Biochemist: The target is an HTH cro/C1-type domain-containing protein: MKDDARKRARRRLDERLRGLQPAEGFRAPPKGWVRALRDALGMTGAQLGSRMGIRPQTVEAIEKSEASGTIQLSTLRRAAEALNCTLVYALVPNTSLEAAVDERARKIATRELQRVAHTMRLEAQGTDDGDLEARVQAYIRNQLSERDLWSEK

The starting minibinder is: NHIVIFIIIPNPDTIKGMSDEDREELRRLSSRLREAAARGGDDEDEIFRLAVAALRVFQRYLERQ

Predicted complex (target, then binder):
Amino acid sequence: MKDDARKRARRRLDERLRGLQPAEGFRAPPKGWVRALRDALGMTGAQLGSRMGIRPQTVEAIEKSEASGTIQLSTLRRAAEALNCTLVYALVPNTSLEAAVDERARKIATRELQRVAHTMRLEAQGTDDGDLEARVQAYIRNQLSERDLWSEK
Amino acid sequence: NHIVIFIIIPNPDTIKGMSDEDREELRRLSSRLREAAARGGDDEDEIFRLAVAALRVFQRYLERQ
Repeated sequence: MKDDARKRARRRLDERLRGLQPAEGFRAPPKGWVRALRDALGMTGAQLGSRMGIRPQTVEAIEKSEASGTIQLSTLRRAAEALNCTLVYALVPNTSLEAAVDERARKIATRELQRVAHTMRLEAQGTDDGDLEARVQAYIRNQLSERDLWSEK
Repeated sequence: NHIVIFIIIPNPDTIKGMSDEDREELRRLSSRLREAAARGGDDEDEIFRLAVAALRVFQRYLERQ
């Protein structure tokens, strides 16, 4: 029951985030959004500063901190509001949340199957058919605990 | 492997040098955003979709500059 709810939440987030993929298509402008927006509105740094209650050189510092990724989110939101804009943001996985979970599960399964295969070689069993993918999926379905998914680095 | 994206959605009507087509699209998206927000925020997915659409219009504008 809880596992099904978690899976549905992953799917809902992946659906919502699909419009932002590939994330490279949403890369910020070279000098940042604040600079791009005030230029588009015809607003000078001094005018933006006046609307924010700060000096023009502080506006320049804010624009540089956005471009370098060190800006506080609250500062970016205040700048957006002074530009008559609304700040919206998201954390976007490179592929998807489902792919990230699958990749982690497959890494664990492969490691454990390699450990077991070494042990079984000593018992001289019949040959493995070589379909590693099917064995990985069976391990994930039948043996992998949800609590172990992220417990090991 | 997470990428943080900051999306700043401009309010309509004041953007210089924007085509009439793009400006009208932003007006429509802004109106729909206001309507969705007025319903008390129960349409979070719709609000997010509209925000992404507005960002796409602004990116198109920036590419033409």

Structural biologist: All structures and outcomes here are computed from predicted interfaces, not measured.

Biochemist: What do the binder mutations P10Q, R56K and L62I do?

Structural biologist: Loop residue P10 grazes target N84 and C85, while helical R56 and L62 rest on target F26 and W33/A36, respectively. The set is predicted to be tolerated. Q10 hydrogen-bonds to target N84 and T86, perhaps offsetting I62's looser packing. The starting design remains our template, the best so far.

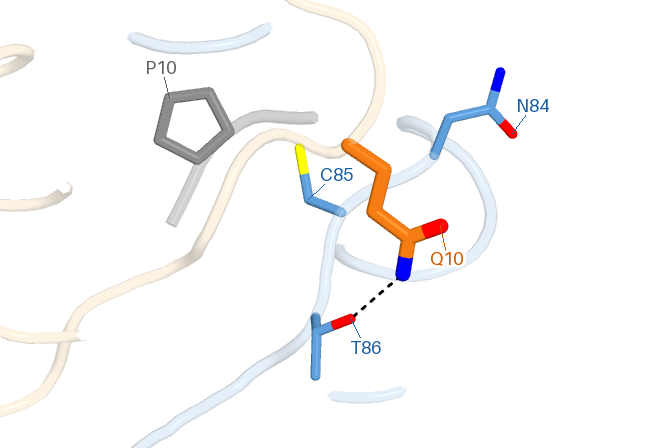
P10Q near target N84, C85 and T86, with the old side chain gray, the new orange and target residues blue. Here and below, any dashes link polar atoms that lie close in one sampled model; the text follows the consensus of the predictions, so the two can differ.

Biochemist: And I7T, Q59F and Y61F?

Structural biologist: Strand residue I7 contacts target V88, Q59 hydrogen-bonds to target G25's backbone, and Y61 meets target A40. The modelled interaction gets much weaker, with no reliable pose. Lost strand hydrophobicity or lost polar groups could be responsible.

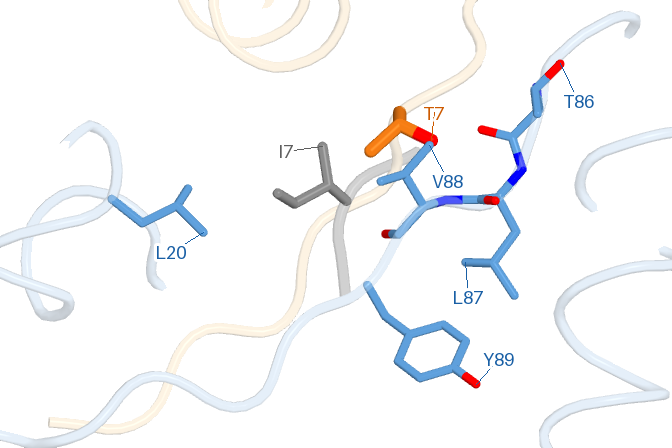
I7T, overlaid on the template's pose, near target L87 and V88.

Biochemist: What about I3T with L62Y?

Structural biologist: I3, on the strand, touches target A23; L62 covers target W33 and A36. This pair is predicted to be damaging. T3 makes little contact and Y62 trades target W33 for P29, so hydrophobic packing probably suffers.

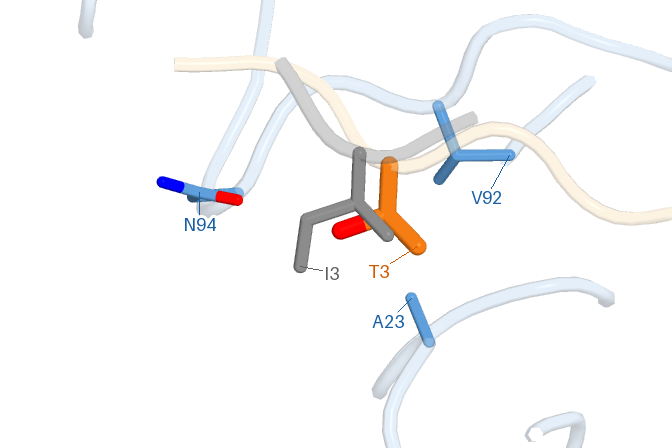
I3T near target A23, V92 and N94.

Biochemist: How do F6Y and L55F fare?

Structural biologist: Strand residue F6 lies against target L76, and helical L55 against target F26 and W33. The modelled interaction weakens. Both keep those partners and Y6 gains others, but binder K16 and Q59 lose packing, possibly displaced by the added bulk.

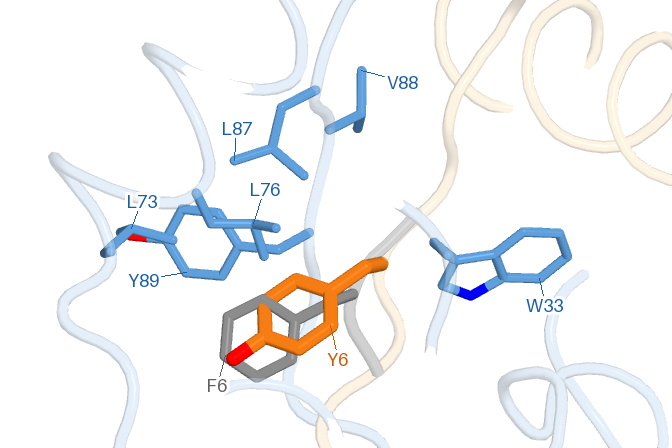
F6Y near target L76, L87 and Y89.

Biochemist: I5V with F48Q?

Structural biologist: I5 only skims the target's strand; helical F48 sits on target R16, L20 and A90. These mutations are predicted to be damaging. V5 gains contacts and Q48 hydrogen-bonds to target R16, but that probably cannot replace a ring covering target L20.

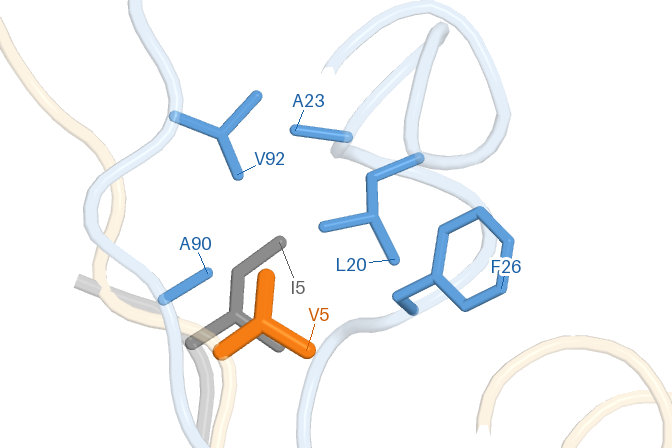
I5V near target F26 and A90.

Biochemist: What happens with I7L and N11D?

Structural biologist: I7 touches target V88, and loop residue N11 has no consistent partner. The modelled interaction is essentially unchanged, so the template stays. L7 lies among target W33, L37 and L87, apparently suiting another hydrophobic side chain, while D11 remains unengaged.

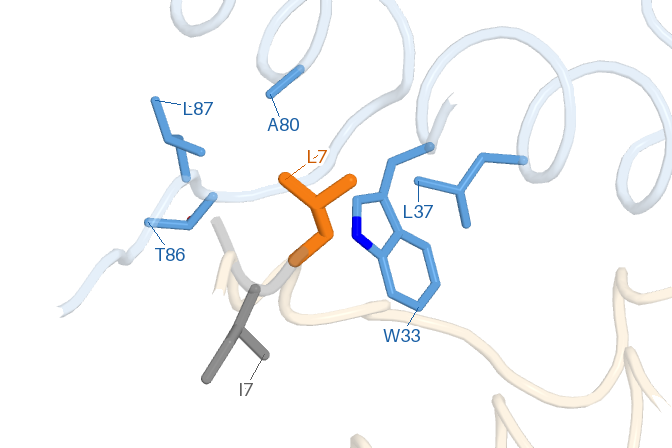
I7L near target W33, L37 and L87, with the old binder overlaid.

Biochemist: And N1D with I8V?

Structural biologist: N1 makes a backbone hydrogen bond with target N94, and I8 nestles against target W33, L37 and C85. The modelled interaction gets weaker. D1 loses that bond, and V8 pairs with target T86's backbone but gives up the packing; either loss could matter.

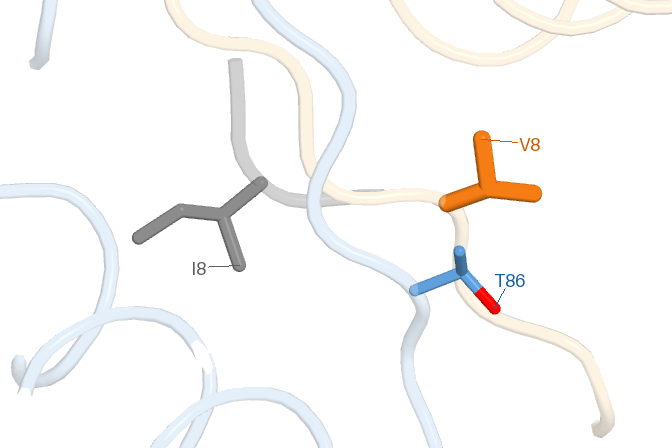
I8V near target T86, with the old binder overlaid.

Biochemist: What of F6L, T14S and Y61V?

Structural biologist: F6 contacts target L76, loop residue T14 brushes target A40 and L41, and Y61 leans on that alanine. The combination is predicted to be severely damaging, leaving no dependable pose. Removing aromatic rings may cost too much surface.

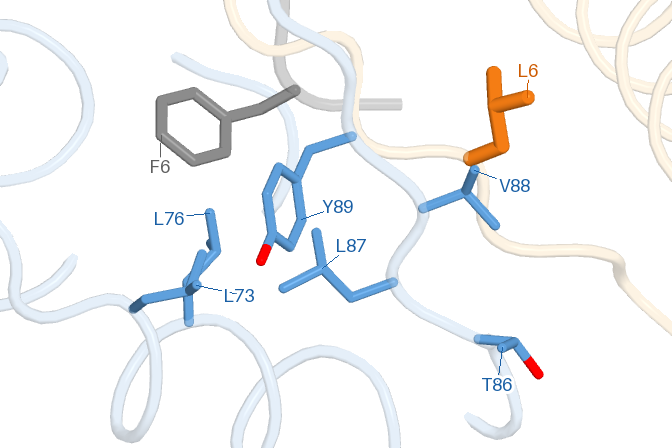
F6L, overlaid on the template's pose, near target L76 and V88.

Biochemist: D45Q and L62N?

Structural biologist: Helical D45 forms salt bridges with target R12 and R16; L62 covers target W33 and A36. The modelled interaction weakens sharply, and the binder's placement becomes uncertain. Losing charge pairing and a nonpolar contact together is a plausible cause.

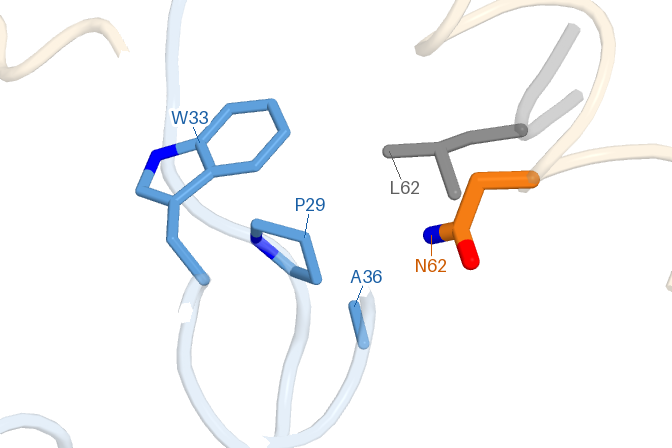
L62N near target P29, W33 and A36.

Biochemist: How about I9V, F48Y and F58L?

Structural biologist: Loop residue I9 grazes target C85 and T86. F48 meets target R16, L20 and A90, and helical F58 meets target W33, L37 and A40. The trio is predicted to be tolerated, though it isn't kept. Y48 hydrogen-bonds to target Y89's backbone and V9 to T86's, perhaps compensating for L58's reduced reach.

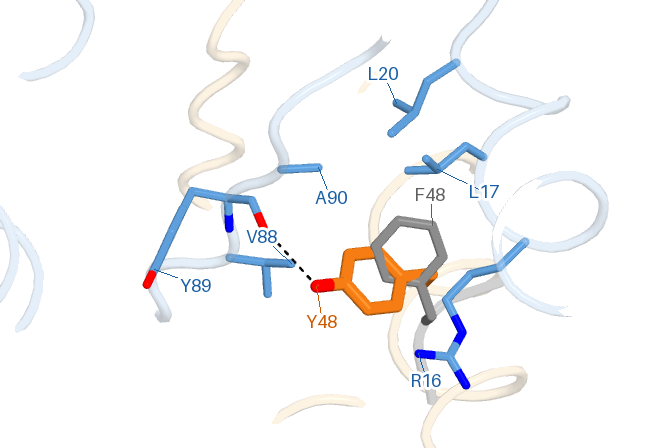
F48Y near target R16, V88 and Y89.

Biochemist: And F48L with L62D?

Structural biologist: F48 covers the patch around target L20, and L62 the one at target W33. The modelled interaction becomes far weaker, without a credible pose. Losing the ring could hurt, as could placing a charge against a nonpolar surface.

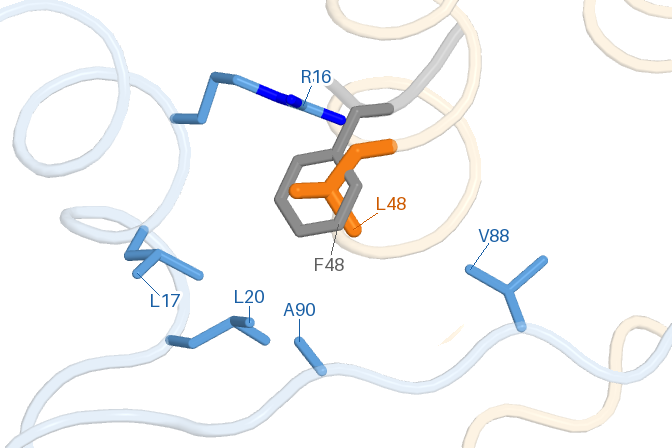
F48L near target R16, L20 and A90.

Biochemist: What do N1I and Y61L do?

Structural biologist: N1 bonds to target N94, and Y61 rests on target A40. They are predicted to be highly damaging, and no pose is trustworthy. Every design replacing Y61 has fared similarly, suggesting tyrosine matters, though other mutations always came along.

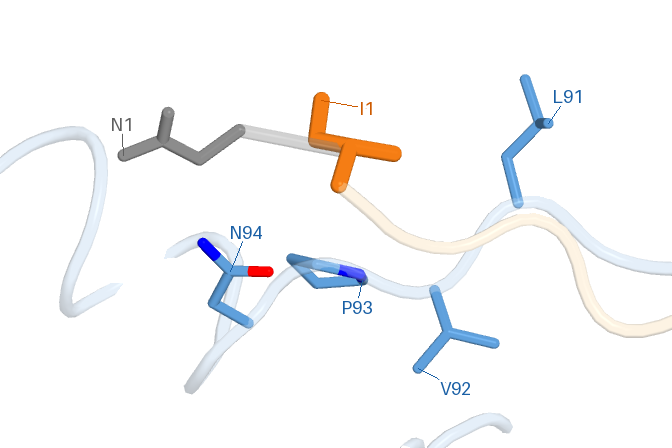
N1I near target V92 and N94.

Biochemist: N11T with I15Y?

Structural biologist: In the binder's loop, N11 is unengaged and I15 skims target A40 and L41. The modelled interaction holds about level, leaving the template in place. Y15 packs against both and T11 bonds to target N84's backbone, but binder E44 loses its salt bridge to target R16, possibly cancelling the gains.

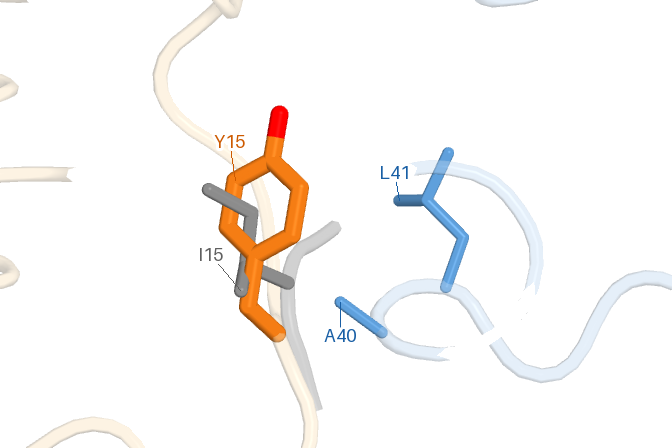
I15Y near target A40 and L41.

Biochemist: What about I7L paired with I15V?

Structural biologist: I7 contacts target V88, while I15 lightly touches target A40 and L41. This time the modelled interaction gets weaker. L7 finds a hydrophobic pocket, but V15 hardly touches anything and binder N1 loses its hydrogen bond. Since I7L was tolerated earlier, suspicion falls on I15V or the combination.

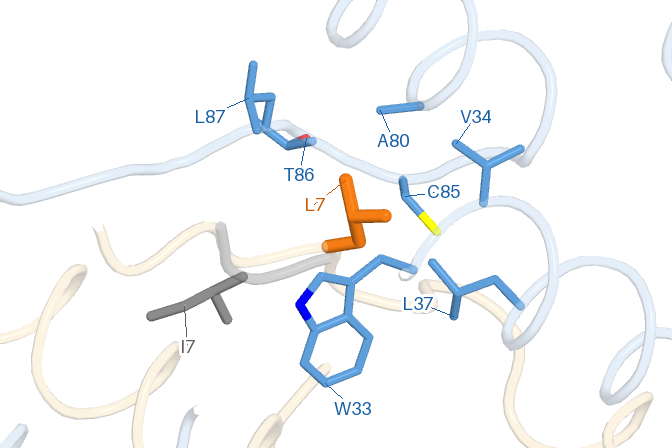
I7L near target W33, L37 and A80, with the old binder overlaid.

Biochemist: And I9P with V52I?

Structural biologist: I9 brushes target C85 and T86; helical V52 sits on target L20 and F26. The pair is predicted to be advantageous and becomes the template. P9 reaches target L37, I52 adds target G19, and binder I7 gains target A80 and L87. Fuller hydrophobic packing probably helps, though neither mutation can be credited alone.

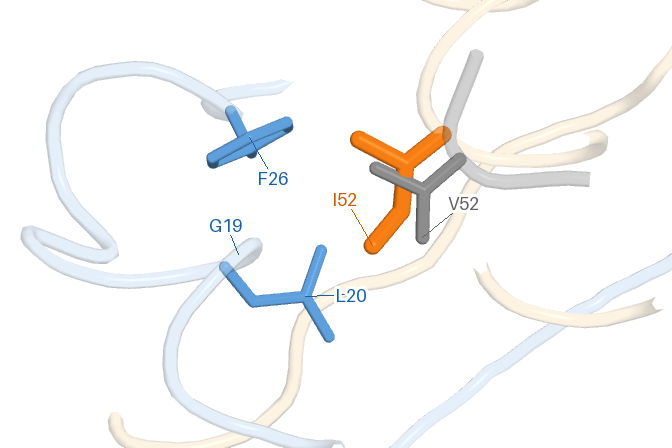
V52I near target G19, L20 and F26.

Biochemist: How do M18I and D22L fare?

Structural biologist: Neither M18, in the loop, nor D22, in the first helix, consistently touches the target. The modelled interaction gets stronger, and both mutations carry forward. The new residues make no lasting target contact either, so the contacts don't explain this.

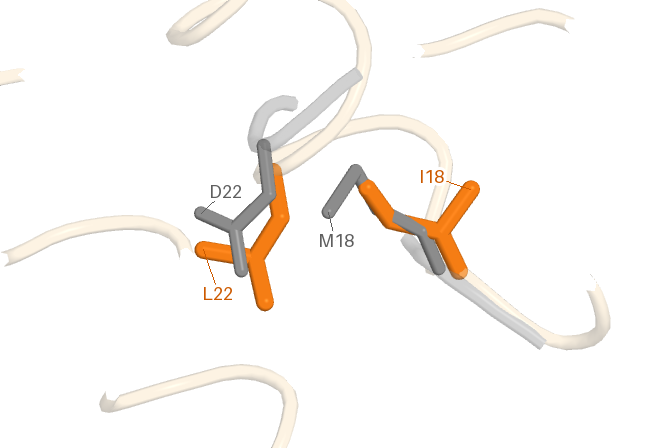
M18I and D22L, with no target residue close enough to draw.

Biochemist: P10D, R56T and F58Q?

Structural biologist: P10 now lies against target L41 and C85, R56 against target F26, and F58 against target W33, L37 and A40. The predicted damage is severe, with no convincing pose. Small or polar replacements probably serve these nonpolar surfaces poorly.

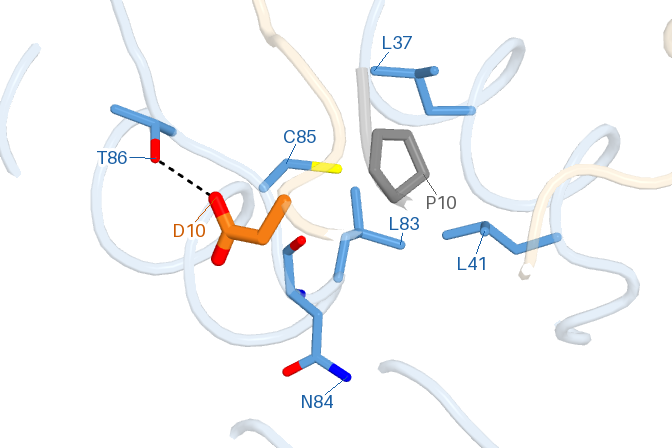
P10D near target L41, N84 and C85.

Biochemist: What about I7E with L62V?

Structural biologist: In this template, I7 fills a pocket of target W33, L37, A80, C85 and L87, and L62 touches target A36. The modelled interaction weakens. E7 loses target W33 and L87, and V62 shifts to target P29. A carboxylate likely fits badly in that greasy pocket.

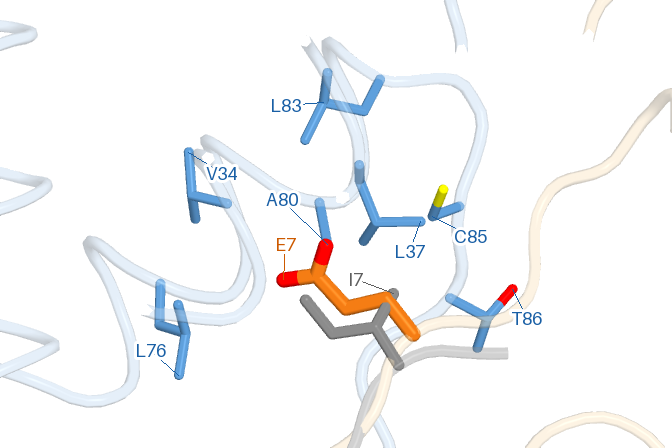
I7E near target L37, A80 and C85.

Biochemist: And N1Q, I3L and P10L?

Structural biologist: N1 bonds to target N94, I3 contacts target L91, and P10 meets target L41 and C85. Together these mutations are predicted to be advantageous, giving a new template. Q1 keeps the bond and L3 adds target Y89, while L10 makes little contact. Binder I7 and P9 also gain packing, so the strand may be better seated.

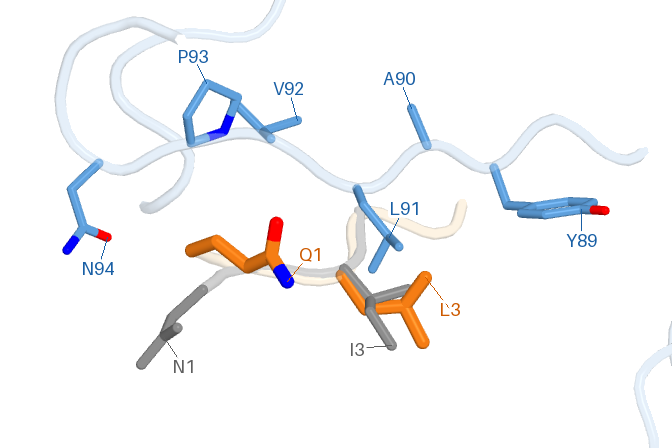
N1Q and I3L near target Y89, L91 and N94.

Biochemist: Which design is best overall?

Structural biologist: That one, carrying N1Q, I3L, I9P, P10L, M18I, D22L and V52I. Its modelled interaction is far stronger than the starting design's, and its interface is confidently predicted.

The final sequence is: QHLVIFIIPLNPDTIKGISDELREELRRLSSRLREAAARGGDDEDEIFRLAIAALRVFQRYLERQ

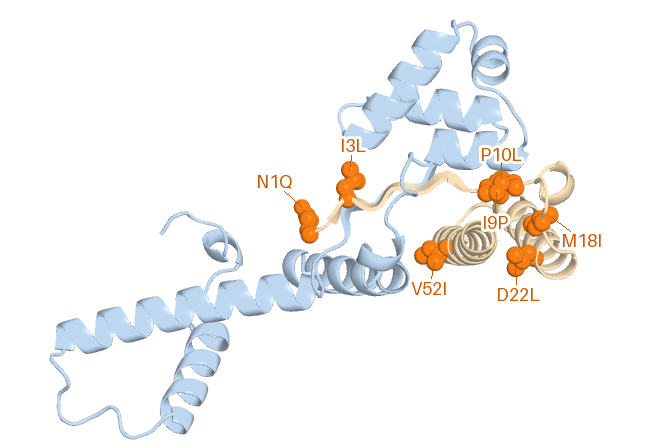
The final complex, target pale blue and binder pale orange, with mutated side chains as orange spheres.

Biochemist: What does this target want from a binder?

Structural biologist: The predictions favor a strand whose backbone, at binder positions 2, 4, 6 and 8, pairs with target V92, A90, V88 and T86. They favor hydrophobic side chains along it, notably L3, F6 and I7, with the last in the pocket by target W33 and L37. A neutral amide suits binder position 1.

On the binder's second helix, they favor acidic E44 and D45 facing target R16, an aromatic ring at 48, nonpolar residues at 52, 55, 58 and 62 along target L20, F26 and W33, and Q59 and Y61 left intact. They argue against polar or charged replacements at binder positions 7, 48, 58 and 62, with the caution that every mutation was assessed alongside others.